Substitutions in an antibody Fv against 3-dehydroquinate dehydratase

The target is 3-dehydroquinate dehydratase from Trichlorobacter lovleyi, an enzyme of the shikimate pathway. The site takes in a helix with exposed acidic side chains, the beta strand that follows it, and neighboring parts of the fold. Every structure and binding outcome here is a computed prediction; nothing has been measured.

Target sequence: MRILVLHGPNLNLLGKREPEIYGTLSLDDINGALEALGAEFESDLGFFQSNSEGALVDAIQQAPENYDGILINPAAYTHTSVALRDALAAIGLPFVEVHLSNIHRREEFRHHSYLAPLALGQICGFGLDSYLLGLRALFNHIKN

Starting Fv: VH: EVTLKESGPALVKPTQTLTLTCTFSGFSLSDYSNNFGWIRQPPGKALEWLANIYSFDVAVYNPSLKNRLTISKDTSKNQVVLTMTNMDPVDTATYYCARIEENYFAVWGQGTMVTVSS VL: DIQMTQSPSSLSASVGDRVTITCLASEDVYQNVAWYQQKPGKAPKLLIYAADNLDSGVPSRFSGSGSGTDYTLTISSLQPEDFATYYCQQYFKNRRTFGGGTKVEIK

This is the structural model for those sequences.
Amino acid sequence: MRILVLHGPNLNLLGKREPEIYGTLSLDDINGALEALGAEFESDLGFFQSNSEGALVDAIQQAPENYDGILINPAAYTHTSVALRDALAAIGLPFVEVHLSNIHRREEFRHHSYLAPLALGQICGFGLDSYLLGLRALFNHIKN
Amino acid sequence: EVTLKESGPALVKPTQTLTLTCTFSGFSLSDYSNNFGWIRQPPGKALEWLANIYSFDVAVYNPSLKNRLTISKDTSKNQVVLTMTNMDPVDTATYYCARIEENYFAVWGQGTMVTVSS
Amino acid sequence: DIQMTQSPSSLSASVGDRVTITCLASEDVYQNVAWYQQKPGKAPKLLIYAADNLDSGVPSRFSGSGSGTDYTLTISSLQPEDFATYYCQQYFKNRRTFGGGTKVEIK
């Protein structure tokens, strides 16, 4: 199986700045843990982070050529991006939406996701485990 | 300034286990990540990635070699250790450790040449 | 795995020449490409990351470019210390893949 992992804006700051806000777990650590899990399923993972909505849209549009599914943490674009929503709808690949934090415990403007109605599911609030559980769920969906 | 130095045997016999140690120093507090990799280069040939180690002892391996490789990290000793089992003459190479920044190899050790022969 | 096809495998050039080395990825790597310089008997040294960002202390005669699957390292005016082997590497997937290398020799 070939899974594209997408990380939205500011996730490149994880483990590098303001550990009170971003924690001590880096994006490299998240990607490493996902790769280790992917190896258990003989799966091939690509990883892409961008602060640019357009770059994320382009990556989504190109994904069907080389990937069978998407694991995405859209970060702030979760709550604002019709563009990401429309790109995901257009390509028809299964995807799982994940978040490190429980977005429903944060500011009211973070409670809505433009992506969630199209996703296989949404997992939030478990830190790294949100990604790992999301990847496992995506594997099981595609395998079946 | 991050520095890395590989150490281990220069000569290994076929079937033996190779153990290499990478000692690192000069860590920046602005870099919470302490991720490292091992790469080898047979004489006159291209670079080949072997393994990476991340936080919480999360390790990833080159799939073609994963049954032979173990990577670990001992931050109390500022060391990363690579073990490779069942050595063969085709494994003769210079072995490098490197610090990973944003998934590329930002700082390399000088390398250690390992010859596998009877 | 993503394959990185590096060309040429070797080239001969004179001091002052413009040198261009290419890497073709088997799929889009979203500019997650690094370039390394390796002199004989020495460890590789990072030159460029993220396809076009020079590492600290790298001379400005080195530049990187590309997008999608096509990436290029350019040396605008070759210097005597630039005779070396150059490697590209993709890091889009955590399983790193290096190009086969390009040896730049004195003509």

Residues are numbered sequentially along each chain, without an antibody scheme. Binder residues are marked heavy-chain or light-chain, and all others belong to the target. Each design is built on the running best, initially the starting Fv, and compared with it.

The first design, heavy-chain F56I with E101K, is predicted to be affinity-enhancing and becomes the running best. In CDR-H2, heavy-chain Phe56 lies against target Leu25, whereas the smaller isoleucine rests on Asp29 in the helix. Heavy-chain residue 101 only grazes Asp28 either way, though a positive charge may suit this acidic surface. Either substitution could be responsible.

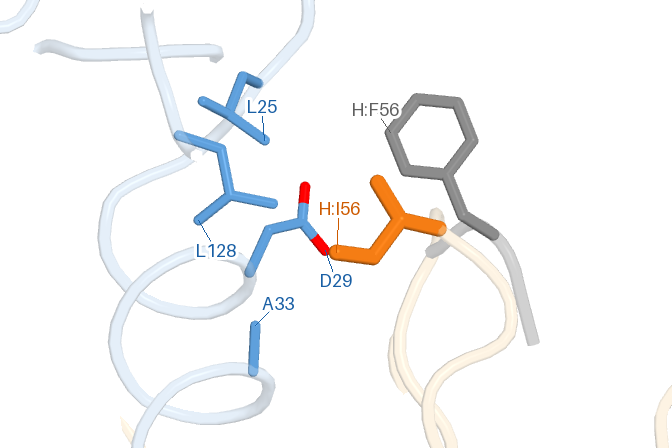
Heavy-chain F56I, with the old side chain gray, the new one orange, and target Leu25, Asp29, Ala33 and Leu128 blue. Throughout, dashed lines are the polar contacts of just the one model drawn; only those that persist from model to model count as bonds in the text.

For heavy-chain S33N with N103M, the prediction is little change in binding, so the running best stays. Both original residues are marginal to the interface. Heavy-chain Asn33 now hydrogen-bonds to Ser26 and the Gly15 backbone, while heavy-chain Met103 meets Asn31 and bonds through its backbone to Asp28. Heavy-chain Ser55 loses its backbone bond to Asp29, which may offset these gains.

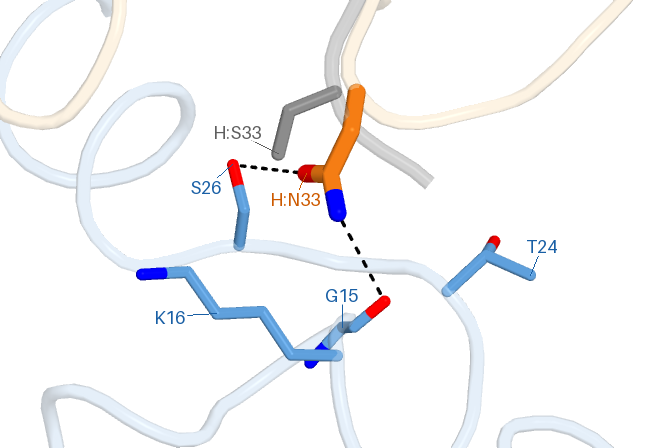
Heavy-chain S33N near target Gly15, Lys16, Thr24 and Ser26.

Introducing light-chain K93S and N94I is expected to lower binding, and the pair is dropped. In CDR-L3, the serine gives up the lysine's contact with Tyr67. The isoleucine lies against Asn31, Glu35 and Phe47 but lacks the asparagine's backbone hydrogen bond to Leu45 on the strand. Light-chain Arg96 also loses its salt bridge to Glu35, so the new packing seems a poor exchange for polar anchors.

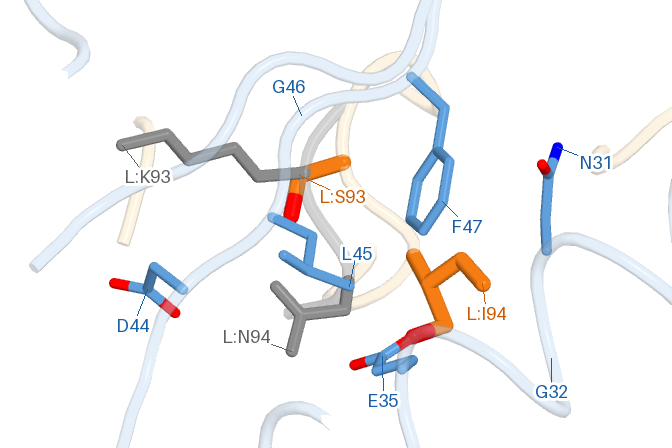
Light-chain K93S and N94I with target Asn31, Glu35, Leu45 and Phe47.

The design with heavy-chain N103M and A106S shows reduced predicted binding and is set aside. The methionine again makes a backbone bond to Asp28, and heavy-chain residue 106 has no lasting contact in either form. Elsewhere CDR-H1 gains polar contacts with Arg17, while some packing on Pro19, Ala36 and Tyr67 disappears. Contacts at the substituted positions do not explain the decline.

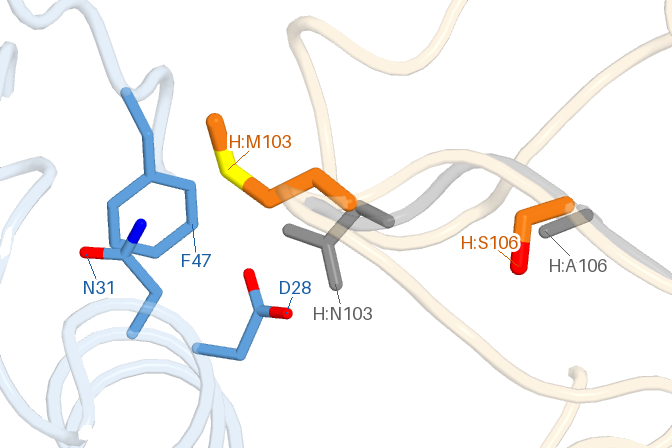
Heavy-chain N103M and A106S with target Asp28, Asn31 and Phe47.

Light-chain Y30F with N94R is computed to be affinity-lowering and is not kept. The phenylalanine in CDR-L1 retains the tyrosine's contacts with Phe48 and Ala59. The arginine reaches along the helix to Glu35 and Ala39, and the backbone bond to Leu45 is again absent. Light-chain Lys93 gains a salt bridge to Asp44, but heavy-chain Glu102 loses its bridge to Lys16.

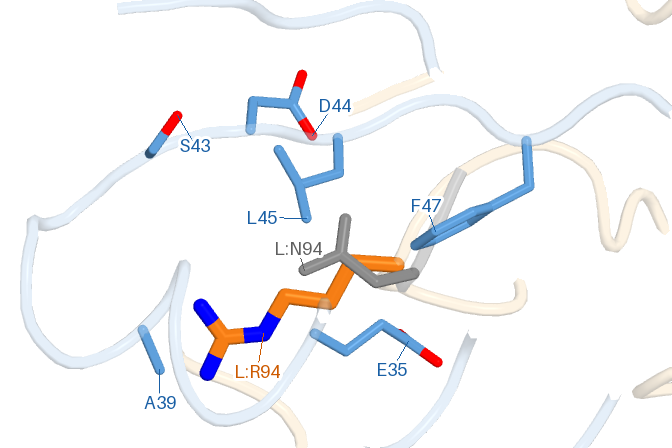
Light-chain N94R with target Glu35, Ala39, Asp44 and Leu45.

For heavy-chain S33H with light-chain F92Y, the prediction is weaker binding, and neither is retained. The histidine adds contacts with Gly15 and Ser26. Light-chain Phe92 sits among Leu4, Gly46, Phe47 and Tyr67, pairing its backbone with that of Phe47. Tyrosine hydrogen-bonds to Tyr67 but keeps only the packing on Gly46. Its hydroxyl may fit poorly in this largely nonpolar patch, although that substitution is not tested alone.

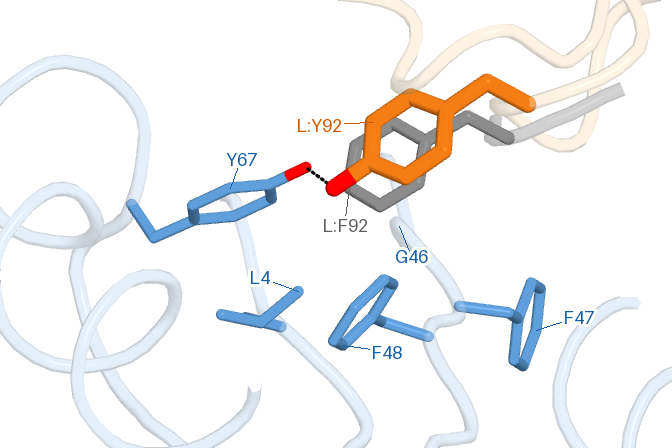
Light-chain F92Y among target Leu4, Gly46, Phe47 and Tyr67.

Introducing heavy-chain Y32T, N35S, V60T and A106S is expected to raise binding, and all four enter the running best. Heavy-chain Thr32 keeps the tyrosine's contact with Gly15 but lets go of Pro19. Heavy-chain Thr60 lies on Gly32 and Glu35, where valine lies on Glu35 and Ala36, bringing a hydroxyl to a polar helix face. Heavy-chain Ser35 only brushes Asp29, and heavy-chain Ser106 makes no stable contact. Light-chain Lys93 forms a salt bridge to Asp44. No single substitution can be credited.

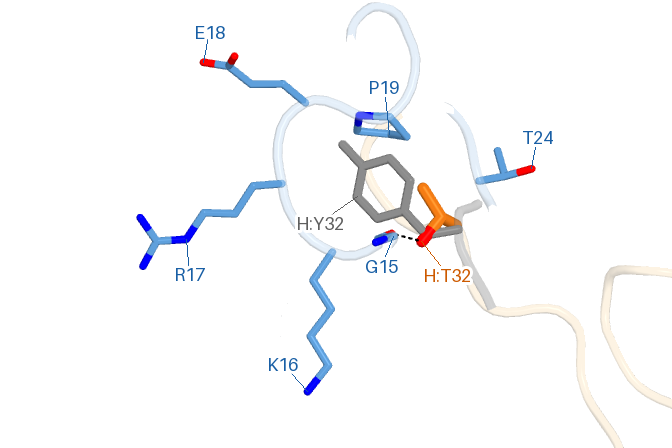
Heavy-chain Y32T beside target Gly15, Lys16, Arg17 and Pro19.

The design with heavy-chain S33N and light-chain Y30L shows slightly improved predicted binding and becomes the running best. The asparagine reaches the Gly15 backbone with a hydrogen bond, where serine has no lasting contact. Leucine covers Phe48 and Ala59 as tyrosine does, so a ring appears unnecessary there. Heavy-chain Ile56 also gains a backbone bond to Asp29.

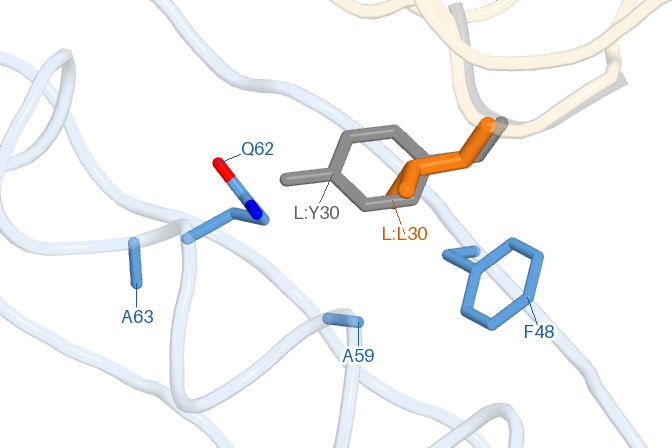
Light-chain Y30L with target Phe48, Ala59, Gln62 and Ala63.

Light-chain K93S alone is predicted to be affinity-enhancing and is carried forward. Serine surrenders the lysine's salt bridge to Asp44 and its packing on Tyr67, and merely skims Leu45 and Gly46. The gains are at other positions: light-chain Asn94 now hydrogen-bonds to Asp44 and the Leu45 backbone, and light-chain Glu27 forms a salt bridge with Arg2. A small residue probably lets the loop settle against the strand. This also casts suspicion on N94I in the earlier pairing, though the background differs.

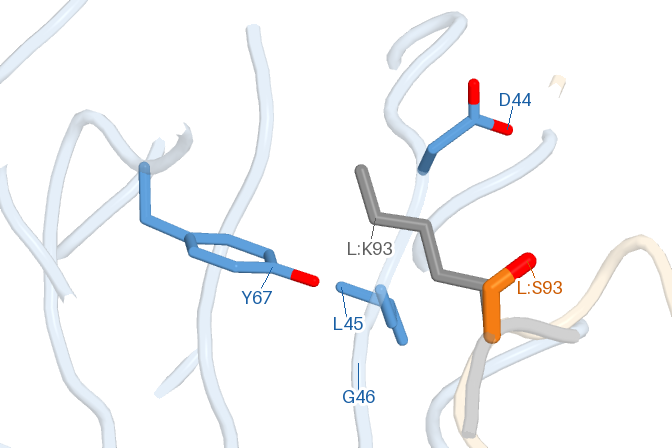
Light-chain K93S with target Asp44, Leu45, Gly46 and Tyr67.

For heavy-chain T32Y with light-chain R95P, the prediction is reduced binding, so the running best stands. Tyrosine reaches Pro19 and Thr24 from a position that by now has no stable contact. Proline, however, removes the packing and salt bridge that light-chain Arg95 makes with Asp44, and may constrain CDR-L3. The bridge from heavy-chain Glu102 to Lys16 goes too.

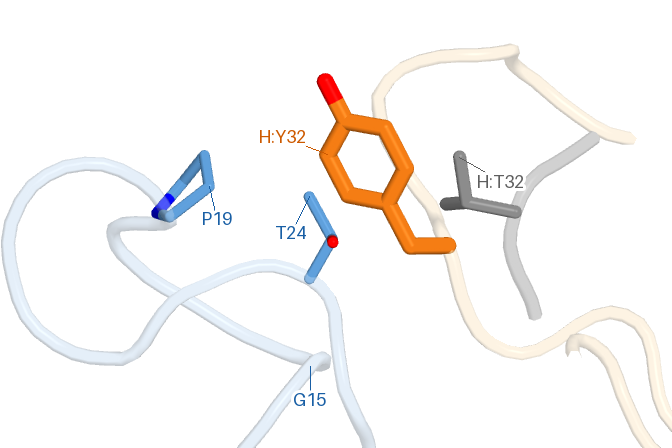
Heavy-chain T32Y with target Gly15, Pro19 and Thr24.

Introducing heavy-chain V58Q and light-chain R96N is expected to weaken binding, and both are discarded. Glutamine settles on Ala33 and Ala36, which valine hardly reaches. The short, neutral asparagine cannot replace the salt bridge from light-chain Arg96 to Glu35, and light-chain Asn94 loses its bond to Asp44 and its backbone pairing with Leu45. The disturbance in CDR-L3 is the likelier cause.

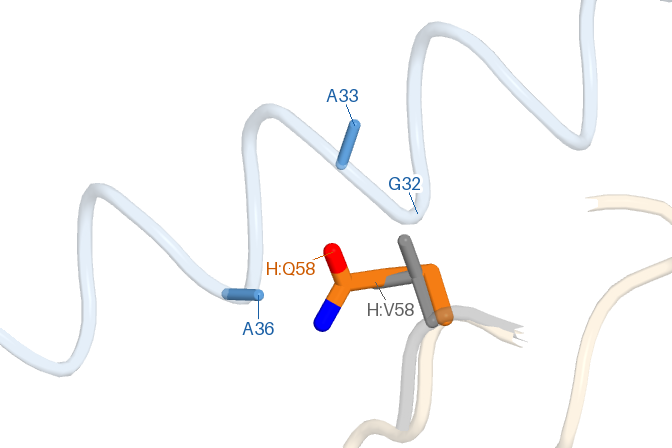
Heavy-chain V58Q with target Gly32, Ala33 and Ala36.

The design with heavy-chain T32L and N33K shows essentially unchanged predicted binding and is not adopted. Neither position holds the target steadily in the running best. Leucine finds Thr24 and lysine just brushes Gly15, consistent with this part of CDR-H1 being a tolerant edge of the interface.

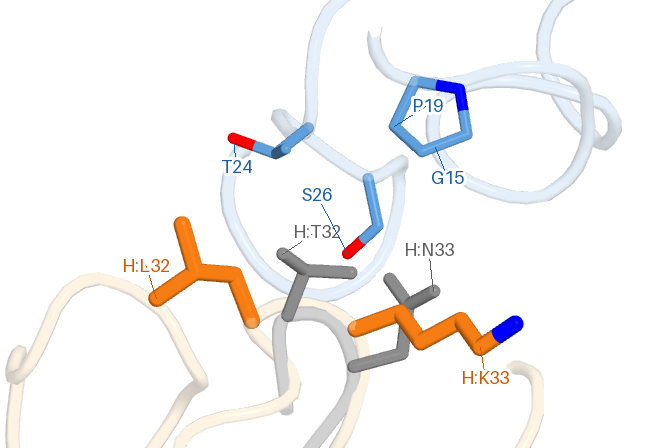
Heavy-chain T32L and N33K with target Gly15, Pro19, Thr24 and Ser26.

Light-chain S93I is computed to be affinity-lowering, so serine stays. Isoleucine gains packing on Tyr67, but light-chain Asn94 loses its bond to Asp44, and CDR-L1 loses contact with Asn66 and Ala59. Light-chain Asp1 also comes close to the like-charged Asp44. Bulk here seems to cost the surrounding residues more than it adds.

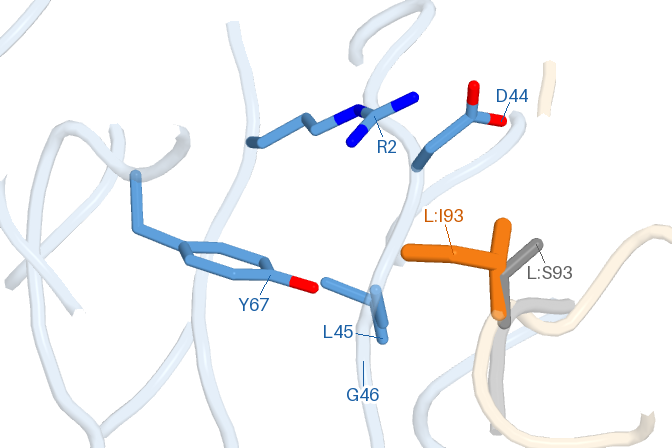
Light-chain S93I with target Arg2, Asp44, Leu45 and Tyr67.

For heavy-chain N103Q and Y104H with light-chain N94I and R95P, the prediction is weaker binding, and none is kept. Glutamine preserves the backbone bond to Asp28 and adds side-chain contacts with Asp28 and Asn31; histidine, like the tyrosine before it, has no stable contact. In the light chain, isoleucine retains only the packing on Glu35 and proline disengages. Losing the polar links to Asp44 and Leu45 plausibly outweighs what glutamine adds.

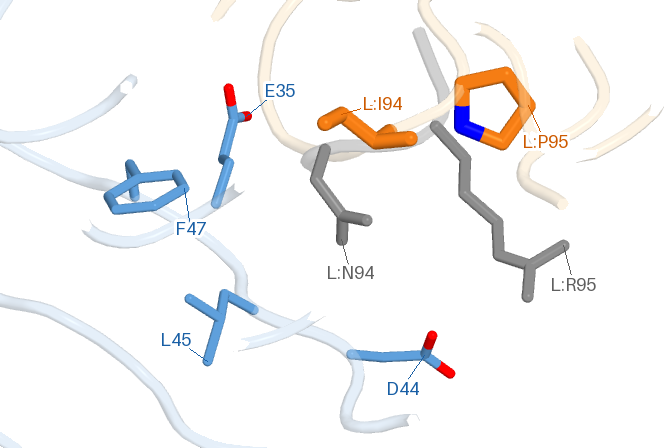
Light-chain N94I and R95P with target Glu35, Asp44, Leu45 and Phe47.

Introducing light-chain L30Y and S93W is expected to lower binding, leaving the running best in place. Tyrosine keeps Phe48 and Ala59 and adds a hydrogen bond to Gln62, while tryptophan spreads over Arg2, Asp44 and Leu45. Yet light-chain Glu27 and Arg95 lose their packing on Asn66 and Asp44, respectively. Crowding at light-chain position 93 would again fit.

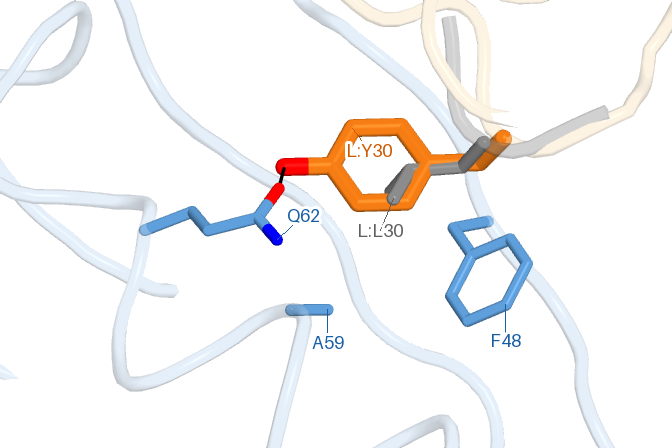
Light-chain L30Y with target Phe48, Ala59 and Gln62.

The light-chain N94V design shows reduced predicted binding and is dropped. Valine keeps the backbone pairing with Leu45 and lies against Glu35, Leu45 and Phe47, but it cannot make the amide's hydrogen bonds to Asp44 and the Leu45 backbone. Light-chain Arg95 loses its salt bridge to Asp44 as well. As a lone substitution, it suggests that the asparagine side chain matters beyond the backbone pairing.

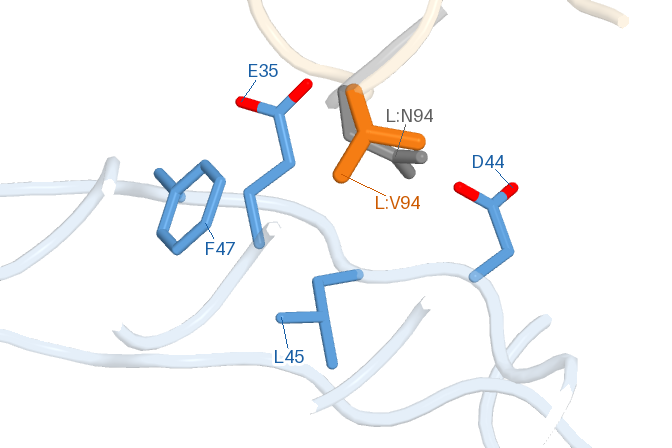
Light-chain N94V with target Glu35, Asp44, Leu45 and Phe47.

Heavy-chain N33H with light-chain N94V is predicted to be affinity-lowering and is not retained. Unlike the asparagine it replaces, histidine engages the target broadly, hydrogen-bonding to Asp29 and the backbones of Gly15 and Thr24. Valine behaves as before, and heavy-chain Glu102 loses its bridge to Lys16. The extra CDR-H1 contacts apparently cannot compensate.

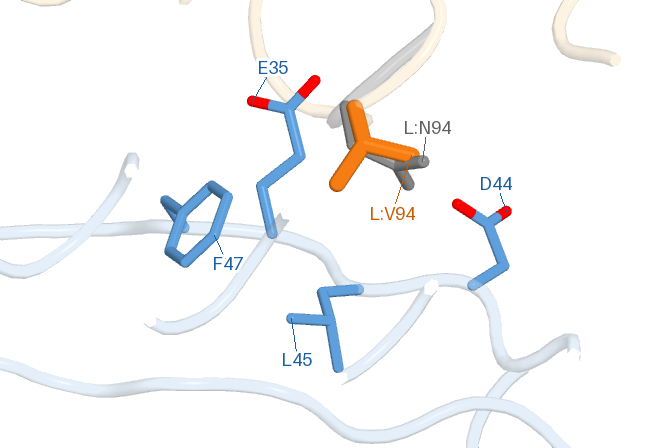
Light-chain N94V beside target Glu35, Asp44, Leu45 and Phe47.

For heavy-chain T60V with light-chain S93T, the prediction is about the same binding, so the running best remains. Valine holds Glu35 and Ala36 but not Gly32, and the new threonine, like serine, only skims the strand. Light-chain Asp28 gains a hydrogen bond to target Gln62, while light-chain Arg95 loses its packing on Asp44. These conservative substitutions appear tolerated together.

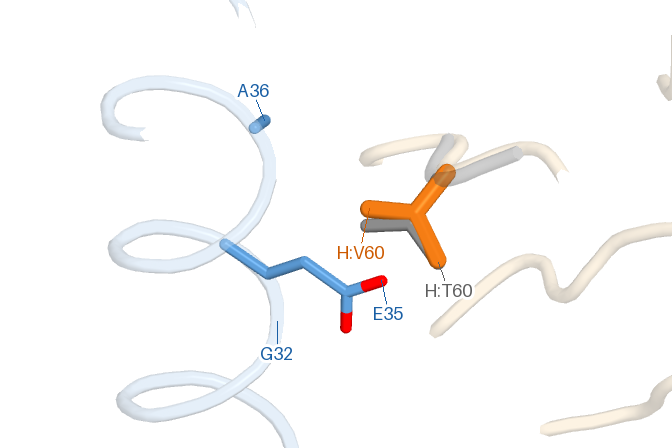
Heavy-chain T60V with target Gly32, Glu35 and Ala36.

The best design overall is the one completed by light-chain K93S alone. It also carries light-chain Y30L and heavy-chain Y32T, S33N, N35S, F56I, V60T, E101K and A106S. It is predicted to bind far better than the starting Fv, with a confidently modelled interface.

Final sequence: VH: EVTLKESGPALVKPTQTLTLTCTFSGFSLSDTNNSFGWIRQPPGKALEWLANIYSIDVATYNPSLKNRLTISKDTSKNQVVLTMTNMDPVDTATYYCARIKENYFSVWGQGTMVTVSS VL: DIQMTQSPSSLSASVGDRVTITCLASEDVLQNVAWYQQKPGKAPKLLIYAADNLDSGVPSRFSGSGSGTDYTLTISSLQPEDFATYYCQQYFSNRRTFGGGTKVEIK

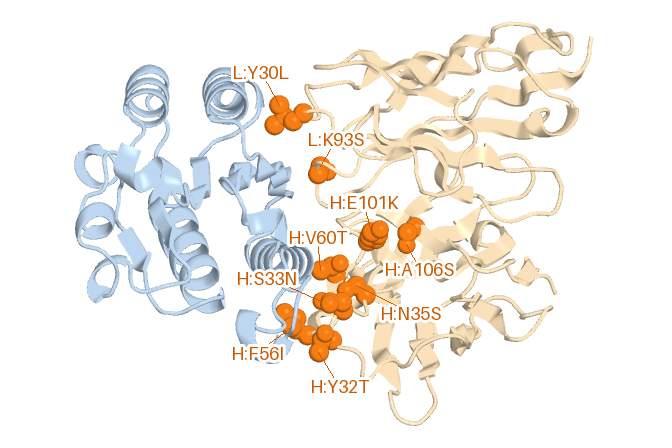
The whole final complex, with the target pale blue, the binder pale orange, and side chains that differ from the start as orange spheres.

The predictions favor a binder that fits CDR-L3 closely against the target strand from Asp44 to Phe47. In the light chain, that means phenylalanine at 92 for the nonpolar patch, a small polar residue at 93, and asparagine at 94 to hydrogen-bond with the strand. Light-chain Arg95 and Arg96 pair with Asp44 and Glu35, though the evidence for them and for light-chain Phe92 comes from combined substitutions. Alongside, light-chain Leu30 covers Phe48 and Ala59, and light-chain Glu27 pairs with Arg2.

The heavy chain holds the helix through its Tyr54, Ser55, Ile56 and a compact threonine or valine at 60. Heavy-chain Glu102 and Asn103 make backbone bonds to Asp28, and the glutamate also bridges to Lys16. The predictions disfavor bulk at light-chain 93, hydrophobic or long side chains at light-chain 94, and designs that remove either arginine. Added contacts at the rim, as in CDR-H1, are not expected to repay a looser hold on the strand.